# A helical minibinder against a Bacillota DNA methyltransferase

## The starting interface

The starting design is a 64-residue minibinder that lays two helices against a mostly helical surface of its target, an adenine-specific, site-specific DNA methyltransferase from Bacillota.

The target sequence, which may be a single domain of the enzyme, is: MENYTNEELTAALWEVASTISKCEKMQGKFAQGTSQCSLLRNRIKAMDISKLLIENKLAKKEQKIIEQYTKEELIKALKPVVSVISKCEKAQGKFEEGTTHHRRLENLIKAMNISKGLLEEQLTLME

The starting binder is: VLSPGRRLTKEEVFELQEDALDSFLVAFALVEASGVMSEEVEEELEERLERAFAEIMSHLEEEQ

Co-folded model of the target and the binder:
Amino acid sequence: MENYTNEELTAALWEVASTISKCEKMQGKFAQGTSQCSLLRNRIKAMDISKLLIENKLAKKEQKIIEQYTKEELIKALKPVVSVISKCEKAQGKFEEGTTHHRRLENLIKAMNISKGLLEEQLTLME
Amino acid sequence: VLSPGRRLTKEEVFELQEDALDSFLVAFALVEASGVMSEEVEEELEERLERAFAEIMSHLEEEQ
């Protein structure tokens, strides 16, 4: 079922890819085995899963997400996505609608909500 | 609620570091929207996150 326009999916893909890039740069500052490196690796993985789901939706194909990720990995990916949404919504409330900052956060929130919705949809299919 | 000098469990450390990372991502987006992003500003944001991670970890240290 189509819940998102191609424009919304493309924008979400950009936001997710940008988030991956930022996390990858930060991860490189920490040695393997540190909690910081592990946290960033988990965040990157959650965003990689989101990216794949968005790409599949854009391509309009049922694809092998099940062959690449377990149900447990998808469940764990939800927490980082929800966490970012919550932080962005709290920050957005400090800016008036129509401002550049409000709009920037709205775009990020929308992208993360798309990621959340696709993750939830996939988890329902894996029951 | 955190008090100065209070030890944190590993789970509490993880949650606080996750919150710091999310705050960094929000701050990064807002600086980008302000049109003042530069390599120096980006490095400052990254250094602030590194310091936040270190501060949080300092509360996990063993006592006694």

Helix 1 of the binder supplies most of the interface. Its Leu21, Leu25, Val26 and Leu30 form a nonpolar stripe, while Glu18, Asp19, Asp22 and Glu32 pair with basic target side chains. Helix 2 lies alongside, covering the target's Met26 and Phe30 and offering glutamates to its Lys25 and Lys29.

All structures here are predicted, and every effect comes from comparing computed interfaces, with nothing measured. Each design is built from and compared with the reference, meaning the best design so far, which at first is the starting binder.

## The edges of the binding face

Design 1 carries p.Glu55Tyr, at a helix 2 position where the glutamate has no lasting contact with the target. The change is expected to hurt. Tyrosine finds no steady partner either, and although a few contacts shift along helix 1, they do not clearly explain the result.

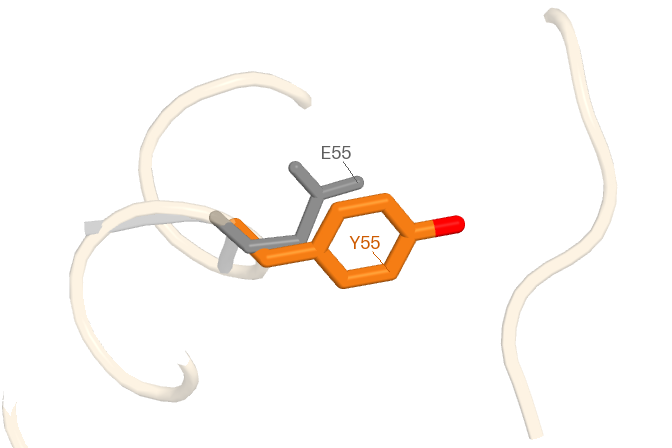
The site of p.Glu55Tyr, with the old side chain gray and the new one orange; target residues, blue in close-ups, are too distant to appear here. Throughout, dashed lines are the polar contacts of just the one model drawn; only those that persist from model to model count as bonds in the text.

In design 2, p.Leu30Val shortens a helix 1 leucine that rests against the target's Phe95, His101 and Leu105. This is expected to hurt, so the starting binder remains the reference. Valine reaches the same residues, but it may fill the space between them less completely, and its branched β-carbon is generally less suited to a helix.

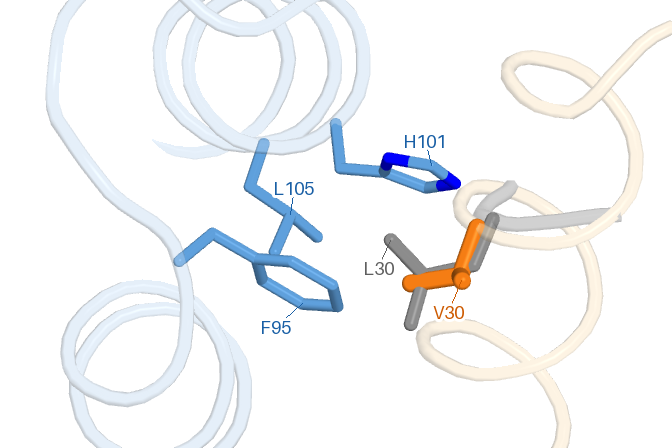
The p.Leu30Val change beside target residues Phe95, His101 and Leu105.

Design 3 combines p.Val1Met + p.Phe14Leu. The binder's Val1 lies in a terminal loop with no regular target partner, and Phe14, in helix 1, touches the target's Leu39. Together the changes are expected to help, and both pass into the new reference. Met1 stays free of the target, Leu14 keeps the Leu39 contact, and the binder's Ala33 now meets target His101. A smaller residue at position 14 may let the helix settle differently, but neither change is tested alone.

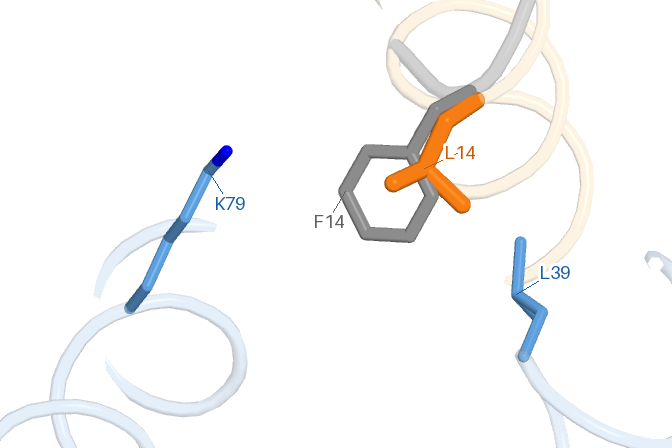
The p.Phe14Leu change with target residues Leu39 and Lys79.

Design 4 makes p.Leu14Ile + p.Phe53Thr, replacing the leucine on target Leu39 and a helix 2 ring that lies against target Phe30 and Gln36. The pair is expected to hurt. Ile14 no longer holds a steady contact, and Thr53 keeps Gln36 but loses Phe30. Reduced nonpolar packing is a likely cause, though the cost cannot be divided between the two sites.

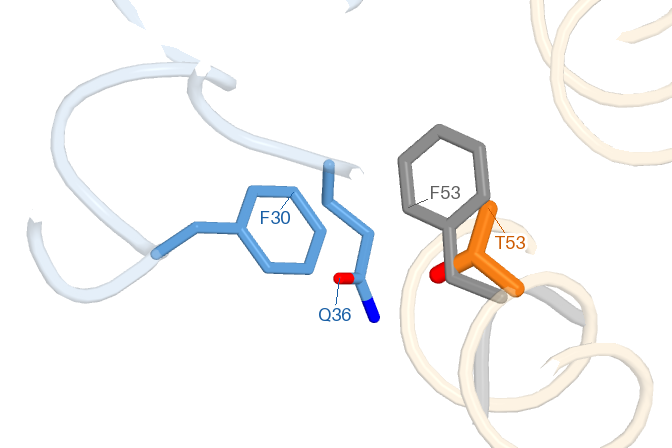
The p.Phe53Thr change next to the target's Phe30 and Gln36.

## The adjoining stretches of the two helices

Design 5 introduces p.Ala29Asn in helix 1, where the alanine methyl group touches target Arg104. The substitution is expected to hurt. Asparagine hydrogen-bonds to Arg104 and reaches target Leu108, yet the binder's Glu32 loses its salt bridge to that arginine. The amide may compete with a better partner while placing polar atoms beside a leucine, so added contacts need not be a net gain.

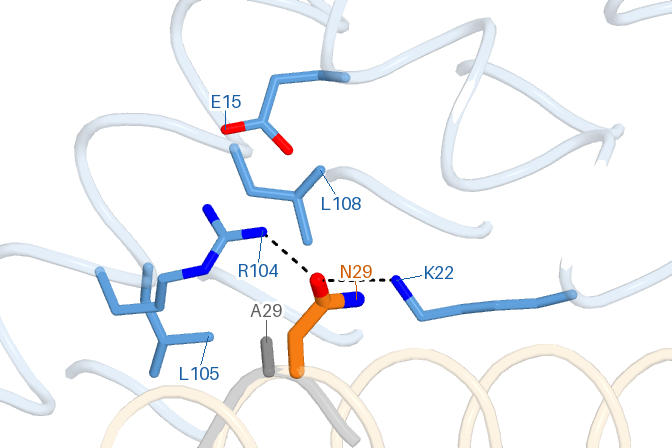
The p.Ala29Asn change among target residues including Arg104, Leu105 and Leu108.

The binder's Leu25, in the middle of the helix 1 stripe, sits against target Thr19 and Lys22. Design 6 changes it by p.Leu25Tyr, which is expected to hurt badly. The binder can no longer be placed reliably on the target, so no new contacts can be assigned. A long, rigid ring with a polar tip may simply not fit this central site.

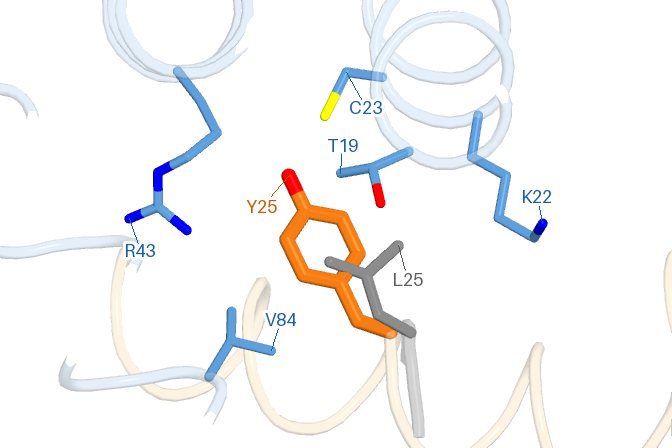
The p.Leu25Tyr change with the target's Thr19, Lys22, Cys23, Arg43 and Val84.

In design 7, p.Glu32Ser replaces a helix 1 glutamate that, in the reference, forms salt bridges with target Lys22 and Arg104. It is expected to hurt a great deal. Serine only grazes Arg104, and both charge pairings disappear. The site probably calls for a negative charge on a side chain long enough to reach these basic residues.

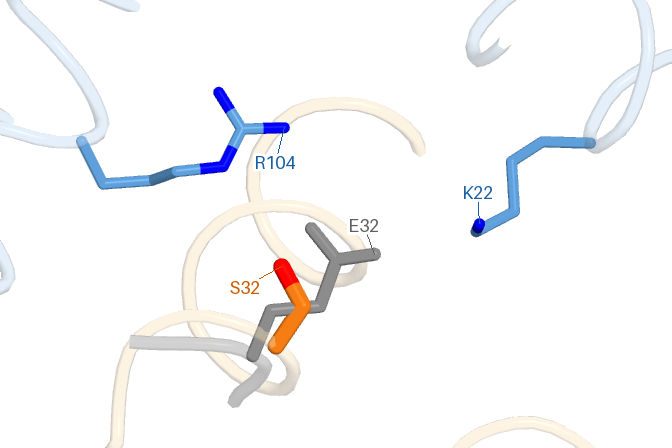
The p.Glu32Ser change with target residues Lys22 and Arg104.

Design 8 tests p.Leu49Ile, at a helix 2 leucine that contacts target Met26. The exchange is expected to hurt severely. Isoleucine still touches Met26, and the only contact lost is the hydrogen bond from binder Ser23 to target Lys87. Branching closer to the backbone could disturb helix packing, but the contacts do not account for so large an effect.

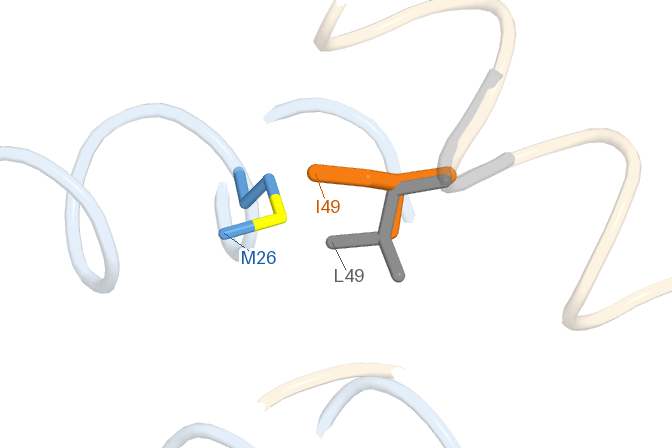
The p.Leu49Ile change beside the target's Met26.

With p.Phe28Gln, design 9 replaces a helix 1 ring that lies along target Lys22. The change is expected to hurt, leaving design 3 as the reference. Glutamine keeps the contact, but a lysine is hydrocarbon for most of its length, and an aromatic face probably covers that stretch better than an amide does.

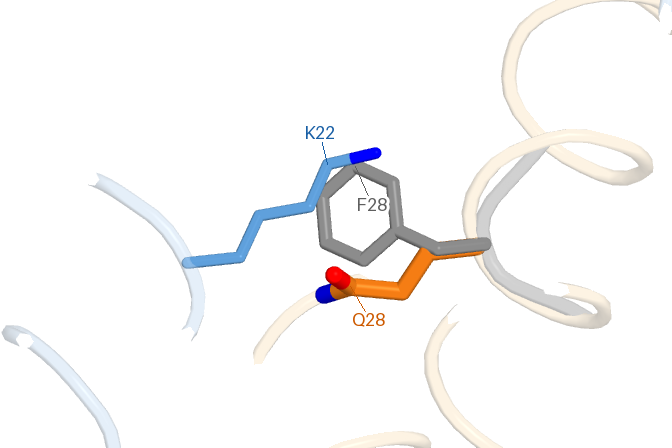
The p.Phe28Gln change beside the target's Lys22.

## Around the target's lysine-rich helix

Design 10 pairs p.Leu30Trp + p.Glu46Ile. The binder's Leu30 nestles among target Phe95, His101 and Leu105. Its Glu46, in helix 2, lies against target Lys25, Met26 and Lys29 and forms salt bridges with the lysines. The combination is expected to hurt greatly, and no dependable arrangement of the complex emerges. Crowding by tryptophan and loss of the negative charge are both plausible causes, which this design cannot separate.

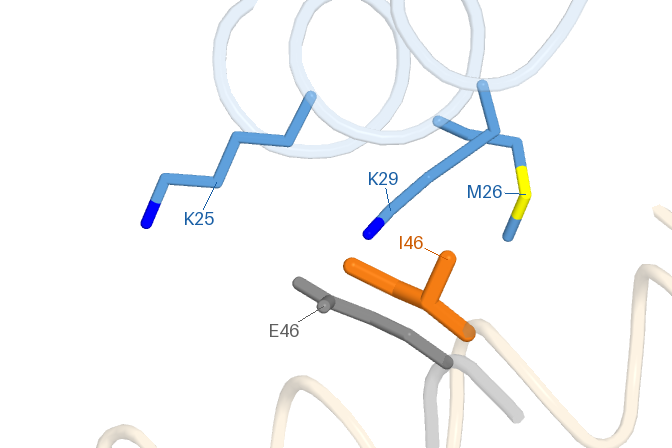
The p.Glu46Ile change of design 10 with target residues Lys25, Met26 and Lys29.

Design 11 makes p.Phe24Ile + p.Glu32Trp in helix 1, where Phe24 covers target Met26 and Glu32 pairs with target Lys22 and Arg104. These changes are expected to hurt substantially. Ile24 hardly reaches Met26, while Trp32 leans on Lys22 with no charge to offer. The lost salt bridges echo design 7, although poorer packing at position 24 may contribute too.

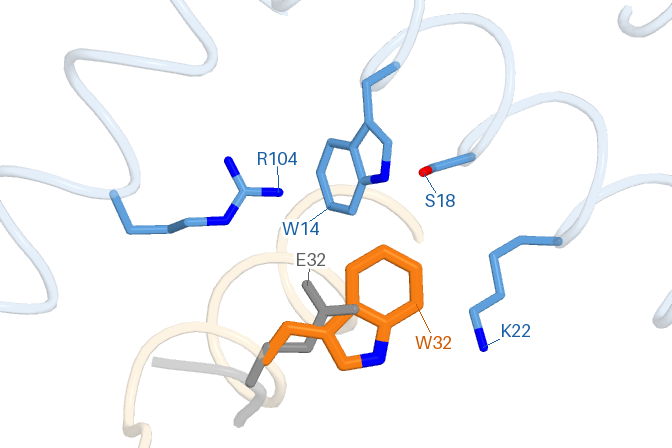
The p.Glu32Trp change with the target's Trp14, Ser18, Lys22 and Arg104.

Design 12 carries p.Glu46Ile alone, at the glutamate that spans target Lys25, Met26 and Lys29. By itself, this change is expected to hurt heavily. Isoleucine retains packing against Met26 and Lys29, but loses Lys25 and cannot form salt bridges. Lost charge pairing probably explains part of the cost. This change could account for much of the result of design 10, leaving the effect of Trp30 unknown.

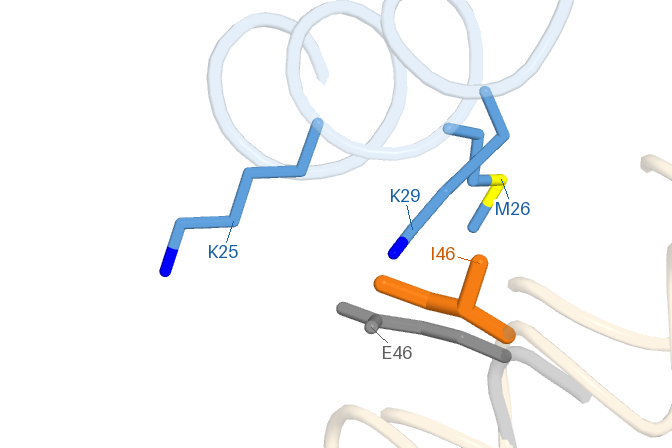
The p.Glu46Ile change of design 12 with target residues Lys25, Met26 and Lys29.

In design 13, p.Glu18Lys + p.Phe53Met alters a helix 1 glutamate touching target Leu39 and the helix 2 ring on target Phe30 and Gln36. The pair is expected to hurt. Both new residues keep those neighbours, but the binder's Glu50 loses its salt bridge to target Lys29 and gains contact with Phe30. A lysine may be unwelcome near this basic surface, or methionine may pack less well than a ring; neither is isolated here.

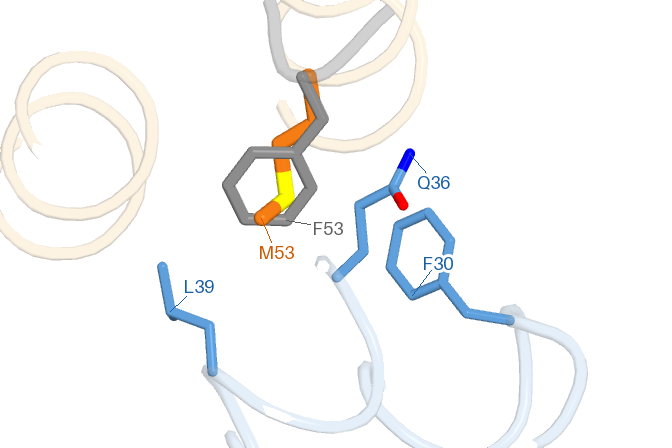
The p.Phe53Met change with the target's Phe30, Gln36 and Leu39.

Design 14 applies p.Glu46Ser to the glutamate that contacts target Met26 and pairs with Lys25 and Lys29. Serine is expected to hurt, though less than isoleucine, and design 3 remains the reference. The short side chain touches only Lys29. Both replacements remove the salt bridges, which suggests that charge matters. The extra cost of isoleucine may come from its branched, nonpolar bulk between the lysines.

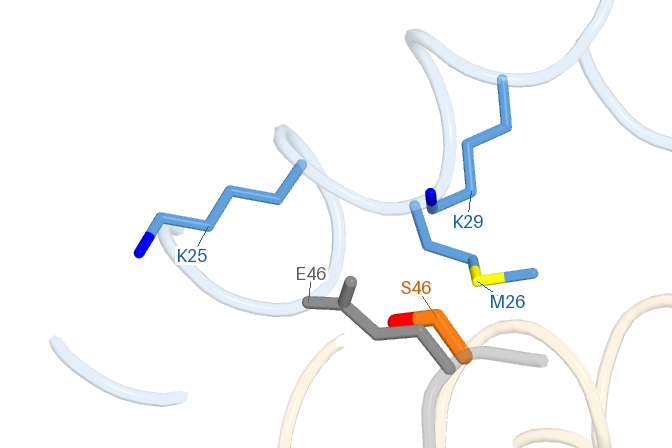
The p.Glu46Ser change with target residues Lys25, Met26 and Lys29.

## The nonpolar face of helix 1

Design 15 introduces p.Phe24Trp, where the binder's phenylalanine rests on target Met26. The change is expected to help, and this design becomes the reference. Tryptophan keeps Met26 and extends to target Lys22, so its broader ring probably buries more surface. The hydrogen bond from binder Ser23 to target Lys87 disappears here, as in many rejected designs, making its loss a poor guide to the outcome.

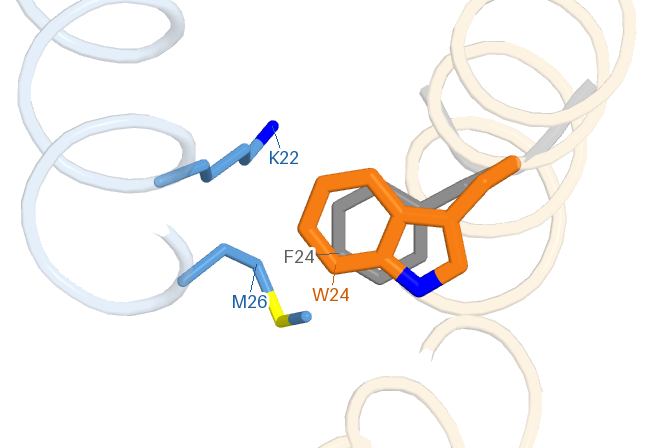
The p.Phe24Trp change beside the target's Lys22 and Met26.

In design 16, p.Ala29Val enlarges the binder alanine that touches target Arg104. Valine is expected to help and joins Trp24 in the new reference. It stays against Arg104 and adds target Leu108. Asparagine reaches the same leucine in design 5, but valine offers it a nonpolar surface and leaves the binder's Glu32 salt bridge intact, which may explain the opposite outcomes.

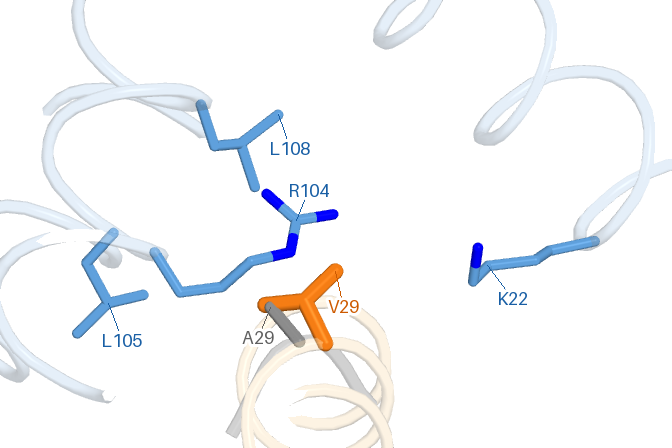
The p.Ala29Val change with target residues Lys22, Arg104, Leu105 and Leu108.

Design 17 combines p.Trp24Tyr + p.Phe28Val. Both original binder rings contact target Lys22, and Trp24 also covers target Met26. Together the changes are expected to hurt. Tyr24 makes only glancing contact with those residues, while Val28 still meets Lys22. Thinner aromatic cover over this patch is a reasonable explanation, with the share of each change unresolved.

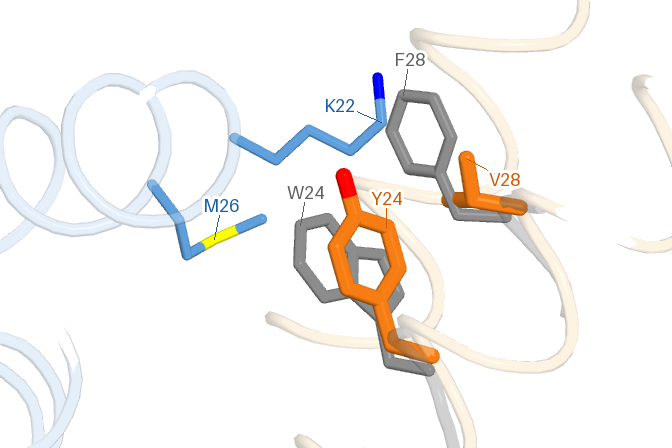
The p.Trp24Tyr + p.Phe28Val changes with the target's Lys22 and Met26.

Design 18 makes p.Trp24Arg, replacing the indole that lies over target Lys22 and Met26. This is expected to hurt sharply. Arginine keeps Met26 but loses Lys22, and the binder's Glu46 parts from target Lys25, breaking their salt bridge. A positive charge among the target's lysines is probably repelled and may also disturb nearby charge pairs.

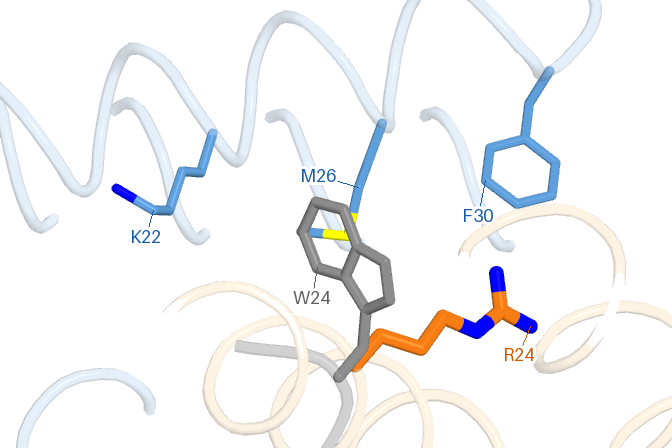
The p.Trp24Arg change with target residues Lys22, Met26 and Phe30.

In design 19, p.Leu21Met changes a binder leucine seated against target Leu39, Leu40 and Arg43. Methionine is expected to hurt and is not retained. It has the same partners, while the binder's Leu25 shifts from target Thr19 to Leu108. The contacts give no clear cause, though a flexible methionine may fit less snugly than leucine.

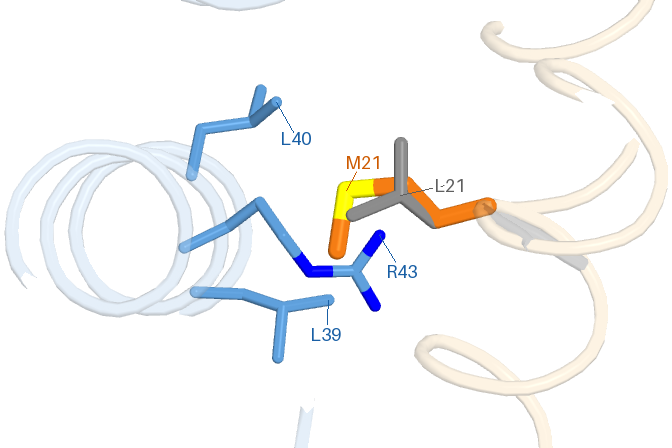
The p.Leu21Met change with the target's Leu39, Leu40 and Arg43.

## The interface as a whole

The best design overall is design 16, which carries p.Val1Met + p.Phe14Leu + p.Phe24Trp + p.Ala29Val. Relative to the starting binder, these changes together are expected to help greatly, and the interface is predicted with confidence.

Its sequence is: MLSPGRRLTKEEVLELQEDALDSWLVAFVLVEASGVMSEEVEEELEERLERAFAEIMSHLEEEQ

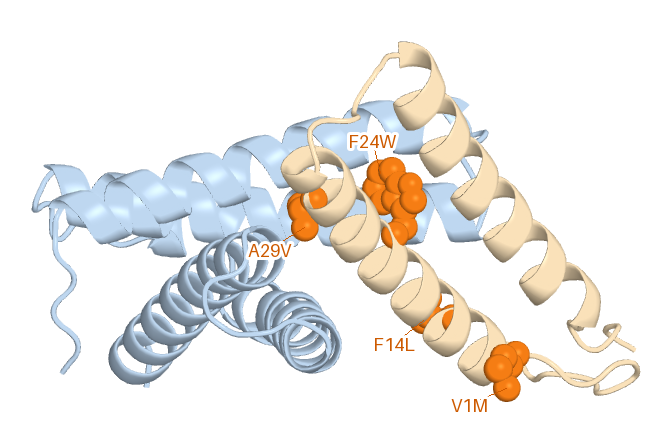
The whole final complex, with the target pale blue, the binder pale orange and the side chains that differ from the start shown as orange spheres.

## What this target wants from a binder

The predictions favor a closely fitted nonpolar face bordered by acidic residues. On binder helix 1, they prefer leucines at positions 21, 25 and 30, tryptophan at 24 over target Lys22 and Met26, phenylalanine at 28, and valine at 29 against target Arg104 and Leu108. On helix 2, they prefer leucine at 49. The binder's Leu14 and Phe53 are also favored, though only on the evidence of paired changes.

Around that face, the predictions favor glutamate at binder position 32, facing target Lys22 and Arg104, and at 46, facing target Lys25 and Lys29. The binder's Asp22 pairs with target Arg43, and its Val26 rests on target Lys87 and Cys88, in both the starting and final models, but no alternatives are tested there.

The changes to avoid, by these predictions, are removing the acid at binder position 32 or 46, placing arginine at 24 or tyrosine at 25, and putting polar amides at 28 or 29. Even conservative replacements for the leucines at 21, 30 and especially 49 are expected to hurt, so this target appears to need the particular shape of a side chain as well as its general chemistry.